Client: The target is a GntR family transcriptional regulator.

Target sequence: MFDEGTPLFVQIAERLAGDVVDGTLPEGARVPSSNEFAAFYRINPATAAKGINLLVDQGVLEKRRGVGMFVVPGAREQLLAARRDRFADQFVVPMLAEARRLGLDLAAVLASVEQTDRALPDHDPDRSGPDSGSVLTQTPAVVPRTPKEAS

Starting minibinder: SGDEERDARENFLFGRLMMRMQEAQTEAAARRAVRRYIRNPSGPEEALEVAQRQHRDNIRHTRENAPGDRAALRRIQAIFRRAEELLAEEI

The two are predicted to dock like this:
């Protein structure tokens, strides 16, 4: 579902990037044009174009004149590398900062991570639900949900 | 309002179906996309009703907002027809 706090064109870009990362939209695959994307979601074509153009500007998608829009070879690894580069700063640092405020040592944090991982449902990169992570470099920092794993 | 939230949710979920239909390279992949979709709203009968409304509204929207893109219109219409056919088979 679209979030009211983030510009719609950014959310469109994030969902497309998530599909590339998840493998749902494979490299070399055709991507809807801005007009088709706008029709699918029944949104303003200019807004869809803005979202798609974010990914074109990042080298994730490419326009092939008269043919359509395609996922660039190497785009998945590019997006994964960018997500990995931001993972520590966006998630691990804040988690460890909160752990220190709560008096948890590293062993306690690792135990909480292992316990939480065992409790999570099996996550298949296949499309089991309408979710995707934020991977774009211009995406605002996502504040992690509370470190409920601290217990 | 609740109607606006429901419409936005329906548009989003249906838009994902259309994306998956376009991405599908085999009939089996298209059928999987349809079966996954009908779990989220209220089953295949309601899913077909939504698809038929979306089809009519999308034609109007496309003619108003992209009148010169005949290739996009043909692709959109073909995908909607295929989705409607597959949804009807699930009833």

Consultant: Every structure and every shift in binding here is a prediction, not a measurement.

Client: For the first round, is complex formation favoured or disfavoured by Asn58→Gln in the binder?

Consultant: Disfavoured, by prediction. The change lengthens an amide side chain on helix 3. Neither version has a reliable placement on the target, so contacts cannot say why. The starting design remains the parent, the best so far and the base for the next change.

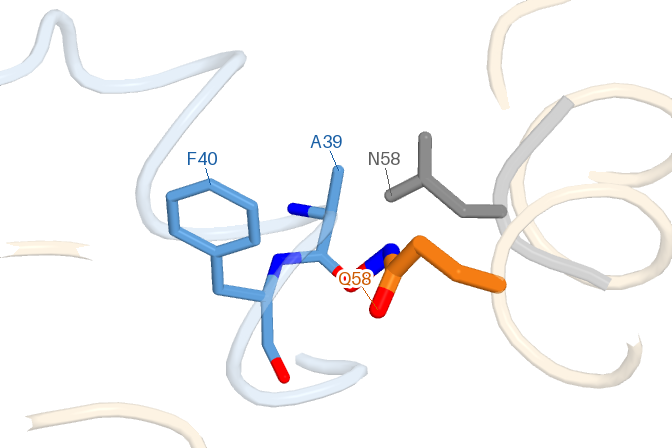
Asn58→Gln near target Ala39 and Phe40, with the old side chain gray, the new one orange and target residues blue. The close-ups each come from a single predicted structure, whose polar contacts are dashed; only those that persist from model to model count as bonds in the text.

Client: Should I prioritize Met19→Ile when choosing which binders to make?

Consultant: No, deprioritize it; predicted binding falls. A flexible side chain on helix 1 becomes branched and stiffer, but the docking is too uncertain to supply an explanation.

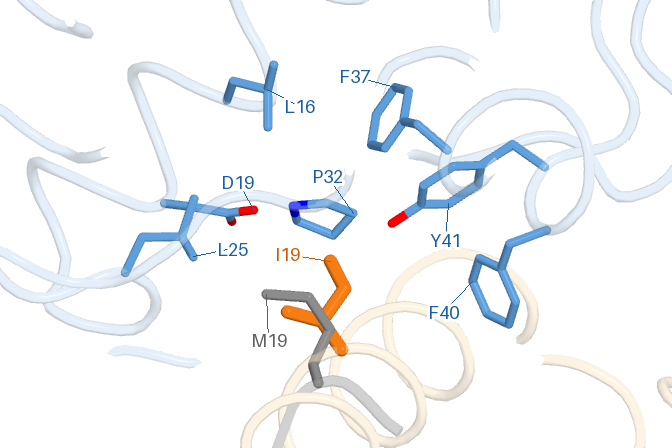
Met19→Ile with target Leu25, Pro32, Phe37, Phe40 and Tyr41.

Client: Tell me what Gly15→Tyr/His61→Trp does to affinity.

Consultant: It lowers the computed affinity. Large aromatics enter helices 1 and 3 together, and the binder still finds no convincing position, so neither can be singled out.

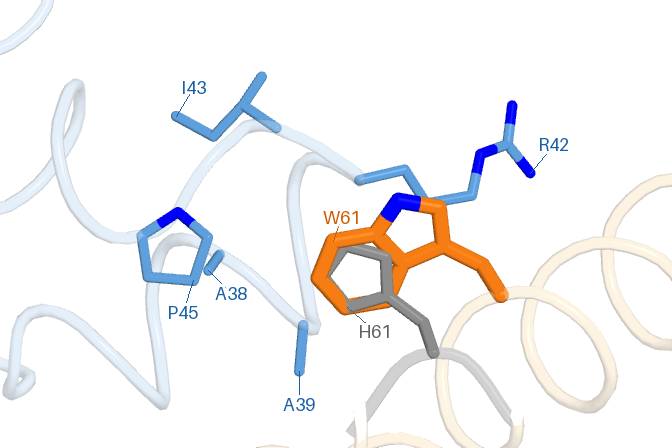
His61→Trp with target Ala38, Arg42, Ile43 and Pro45.

Client: Would Glu23→Met likely compromise the binder's hold?

Consultant: Unlikely; the hold is predicted to tighten greatly. The binder now takes a definite position, with Met23 on helix 1 resting against target Leu25 and Pro32. Removing a negative charge beside this hydrophobic patch plausibly matters as much as adding methionine. This becomes the parent.

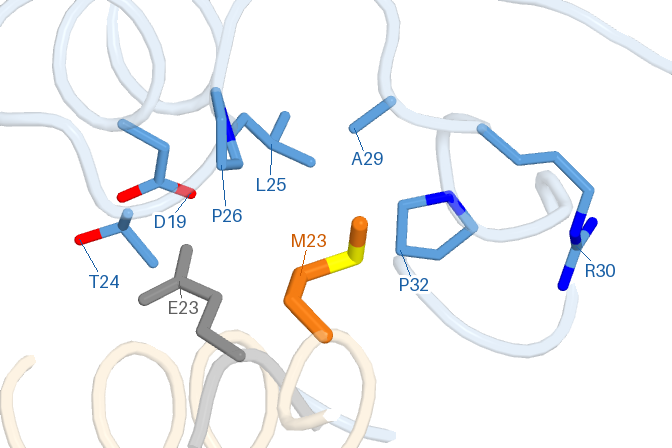
Glu23→Met with target Asp19, Leu25, Pro26 and Pro32.

Client: Is complex formation favoured or disfavoured by His61→Gln?

Consultant: Disfavoured in the model. His61 on helix 3 lies against target Arg42 and Ile43. Glutamine hydrogen-bonds to Arg42 but leaves Ile43, and the binder shifts. Binder Arg16 gains a hydrogen bond to target Tyr41, yet binder Asp7 loses its salt bridge to target Arg42, and binder Asn58 its hydrogen bonds to that arginine and the target's Phe40 backbone. The losses apparently outweigh the gains.

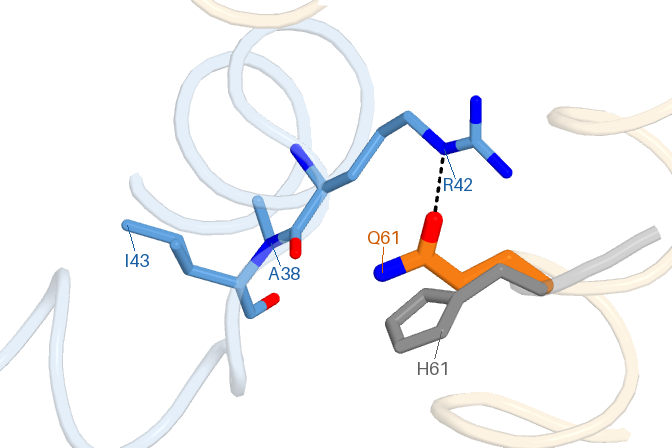
His61→Gln with target Ala38, Arg42 and Ile43, the old binder overlaid on the new pose.

Client: Should I prioritize Asn58→Gln on this parent?

Consultant: No; binding is expected to fall. Asn58 hydrogen-bonds to target Arg42 and the backbone of target Ala39 and Phe40, whereas glutamine only leans on Ala39. Binder Asp7 and Asn11 also lose contacts with that arginine. The extra methylene probably carries the amide past its partners.

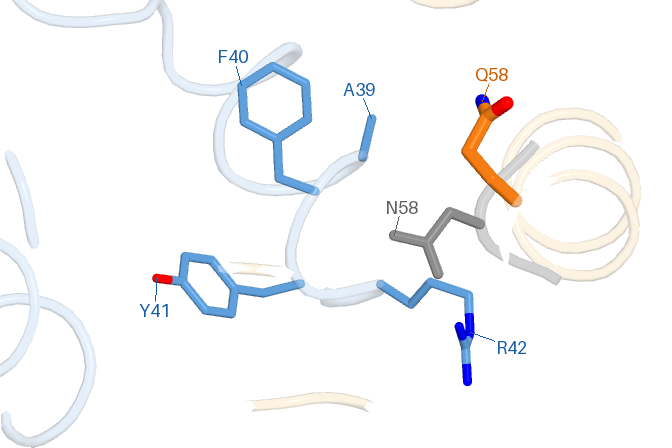
Asn58→Gln with target Ala39, Phe40, Tyr41 and Arg42.

Client: What does Ala66→Leu do to affinity?

Consultant: It lowers predicted affinity sharply. Ala66, in a binder loop, only grazes target Asn35 and Pro45. Leucine presses on Asn35, and the salt bridge from binder Asp7 to target Arg42 disappears. Bulk against this polar residue may disturb how the whole binder sits.

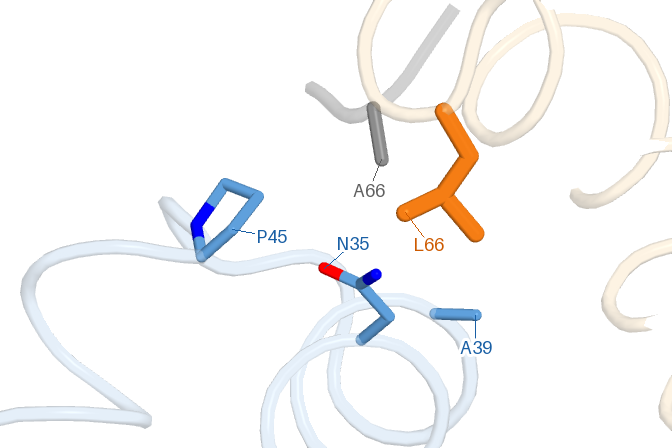
Ala66→Leu with target Asn35, Ala39 and Pro45.

Client: Would Asp57→Lys likely compromise the hold?

Consultant: Unlikely; the modelled hold tightens. Asp57 on helix 3 forms a salt bridge with target Arg42, while lysine simply lies along it, and binder Phe12 loses contact with target Arg15. Trading an opposite charge for a like one would normally hurt, so the contacts do not explain the gain. Lys57 joins Met23 in the parent.

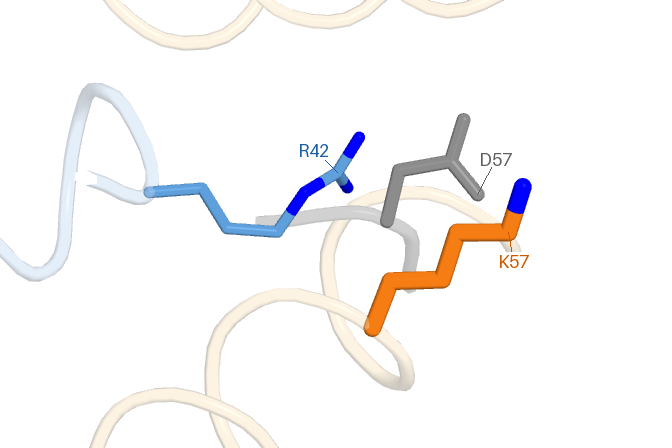
Asp57→Lys beside target Arg42.

Client: Does Thr62→Phe favour or disfavour complex formation?

Consultant: Neither; predicted formation is about the same. Thr62 on helix 3 touches target Ala39, and the larger ring reaches target Asn35 as well. There seems to be room for it but little reward, so the parent keeps threonine.

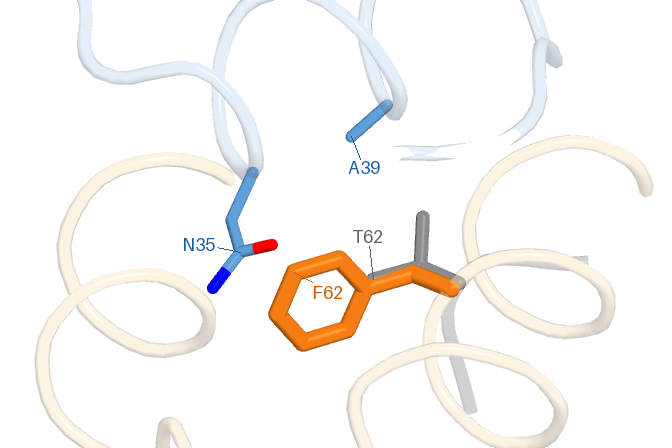
Thr62→Phe with target Asn35 and Ala39.

Client: Does Asn58→Ser deserve priority?

Consultant: Not particularly; computed binding hardly moves. Serine keeps the hydrogen bond to the target's Ala39 backbone but gives up those to target Phe40 and Arg42. Binder Thr62 leaves target Ala39, while binder Arg9 and Asn11 settle against target Met1 and Tyr41 respectively, perhaps compensating. Shortening this side chain seems easier to accommodate than lengthening it. Asn58 stays.

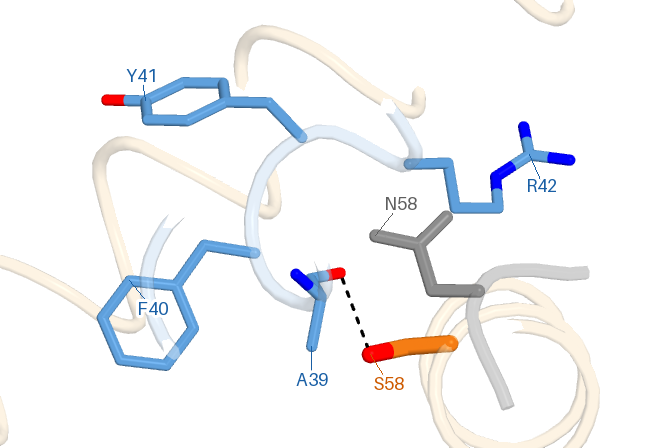
Asn58→Ser with target Ala39, Phe40, Tyr41 and Arg42.

Client: Tell me what Phe12→Leu does to affinity.

Consultant: Lowers it, according to the prediction. Phe12 on helix 1 sits against target Met1 and Tyr41, whereas leucine merely brushes target Arg15 and Tyr41. Binder Arg16 also loses its contact with target Arg15 and its salt bridge to target Asp19. Leucine probably lacks the reach and flat face this surface needs.

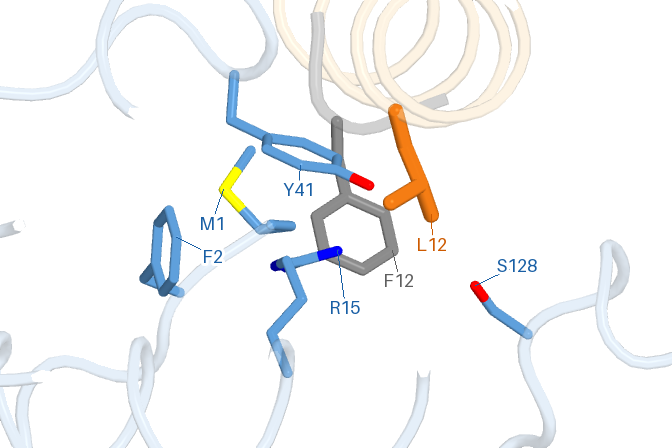
Phe12→Leu with target Met1, Phe2, Arg15 and Tyr41.

Client: Is Phe12→Gln/Arg36→Asn likely to loosen the hold?

Consultant: Yes, a weaker hold is predicted. Gln12 touches target Met1 and Phe2 but loses Tyr41. On helix 2, Arg36 has a salt bridge to target Asp126, while asparagine finds no lasting partner. Binder Arg16 and Ile79 also come away from target Arg15 and Phe40 respectively. Either the missing ring or the missing charge could be responsible.

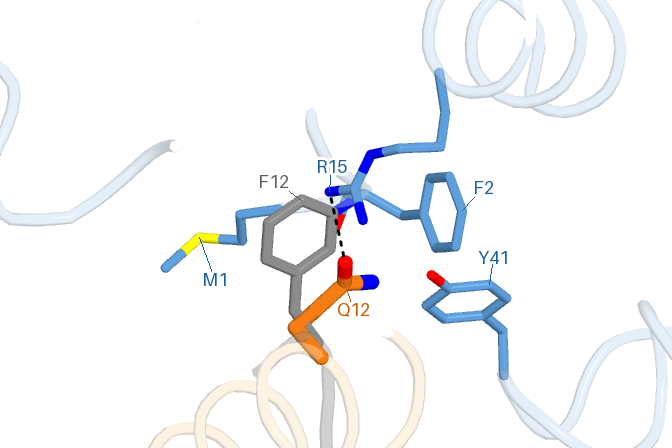
Phe12→Gln with target Met1, Phe2, Arg15 and Tyr41.

Client: Is complex formation favoured or disfavoured by His61→Asn?

Consultant: Disfavoured, as modelled. In this parent, histidine contacts target Arg42 and Ile43 and hydrogen-bonds to the Ile43 backbone; asparagine retains only Arg42. Target Arg15 also trades contact with binder Arg16 for binder Phe12. Both amide replacements lose target Ile43, suggesting that the histidine ring matters for reaching it.

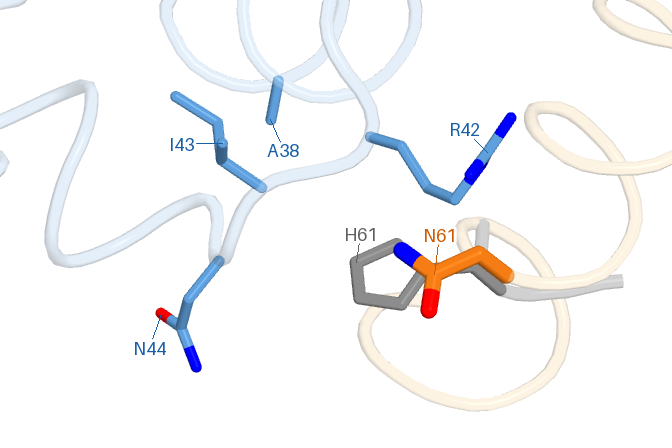
His61→Asn with target Ala38, Arg42, Ile43 and Asn44.

Client: Should I prioritize Gln22→Met?

Consultant: No particular reason; expected binding is essentially unchanged. Gln22 on helix 1 already rests on target Pro32 and Phe40. Methionine keeps both and adds target Glu36, a charged residue that probably offers a nonpolar side chain little. The parent stands.

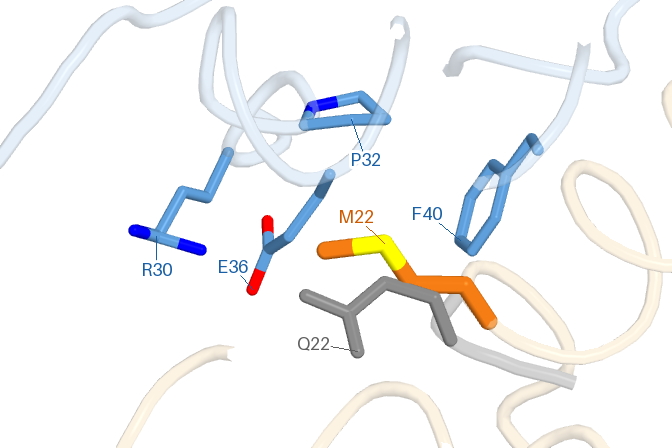
Gln22→Met with target Arg30, Pro32, Glu36 and Phe40.

Client: What does Met23→Gly/Thr62→Phe do to affinity?

Consultant: It raises predicted affinity. Met23 lies on target Leu25, while glycine only skims target Thr24, Leu25 and Pro26. Its neighbours engage instead: binder Arg20 meets target Thr24, binder Gln25 meets target Pro26, and binder Gln22 hydrogen-bonds to the target's Arg30 backbone while leaving Phe40. Phe62 again spans target Asn35 and Ala39.

Since Phe62 alone makes little difference, the gain appears to need Gly23, by itself or in combination. Removing the side chain may let helix 1 approach the target loop more closely. Both changes enter the parent.

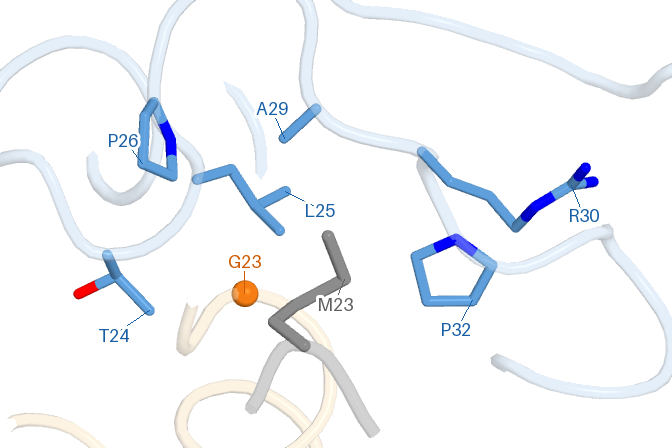
Met23→Gly with target Thr24, Leu25, Pro26 and Arg30.

Client: Would Gly15→Ala/Phe62→Asp likely compromise the hold?

Consultant: Yes, severely, by prediction. In the parent, Gly15 on helix 1 lightly meets target Phe40 and Tyr41, and Phe62 covers target Asn35 and Ala39. Afterwards the binder has no dependable placement. A methyl group might crowd the target's rings, or aspartate might bury a charge against Ala39, but this round cannot separate the two.

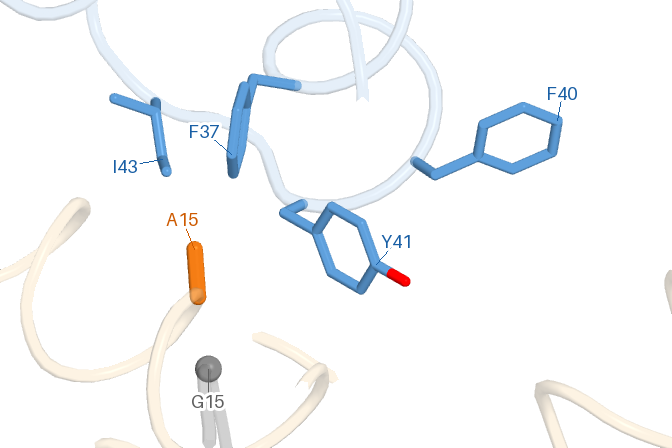
Gly15→Ala with target Phe37, Phe40, Tyr41 and Ile43.

Client: Is complex formation favoured or disfavoured by Gln22→Phe?

Consultant: Neither; the computed result is much the same. Glutamine touches target Pro32 and hydrogen-bonds to the target's Arg30 backbone. Phenylalanine gives up that bond and spreads over target Arg30, Val31, Pro32 and Phe40. The exchange appears roughly even, so Gln22 stays.

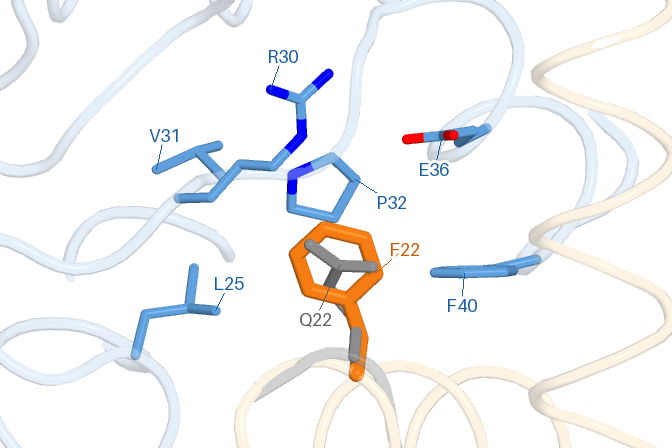
Gln22→Phe with target Arg30, Val31, Pro32 and Phe40.

Client: Which design comes out best overall?

Consultant: The one carrying Glu23→Gly/Asp57→Lys/Thr62→Phe relative to the start. It is predicted to bind far better, with a confidently modelled interface.

Its sequence: SGDEERDARENFLFGRLMMRMQGAQTEAAARRAVRRYIRNPSGPEEALEVAQRQHRKNIRHFRENAPGDRAALRRIQAIFRRAEELLAEEI

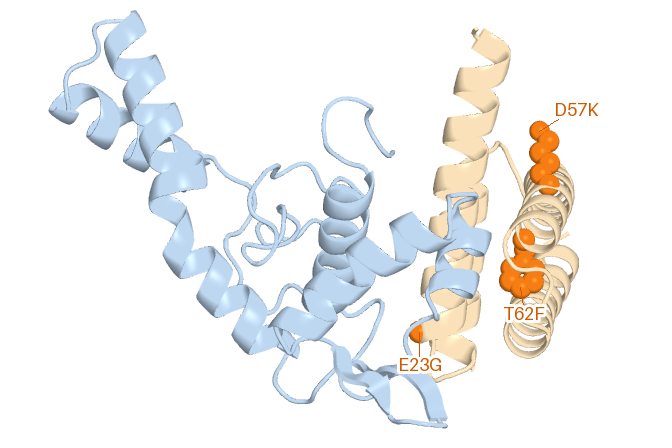
The final complex, with the target pale blue, the binder pale orange and side chains that differ from the start as orange spheres.

Client: What does this target want from a binder?

Consultant: The predictions favour an interface carried mainly by helices 1 and 3. Helix 1 covers hydrophobic surface, with binder Met19 among target Leu25, Pro32, Phe37, Phe40 and Tyr41, and aromatic Phe12 against target Met1, Phe2 and Tyr41. Helix 3 supplies polar fit: binder Asn58 and His61 engage target Arg42 and the backbone around it. Salt bridges join binder Asp7, Arg16 and Arg75 to target Arg42, Asp19 and Glu36 respectively, and binder Ile76 and Ile79 on helix 4 help cover target Phe40.

On the binder, the models prefer histidine at 61, a short polar side chain at 58, lysine over aspartate at 57, and an uncharged residue at 23, best as glycine paired with Phe62. Position 22 accepts glutamine, methionine or phenylalanine. They argue against glutamate at 23, glutamine at 58, amides at 61, leucine at 12 or 66 and, with less structural support, isoleucine at 19. Enlarging Gly15, removing Arg36 or putting an acid at 62 also looks risky, though each is seen only alongside another change.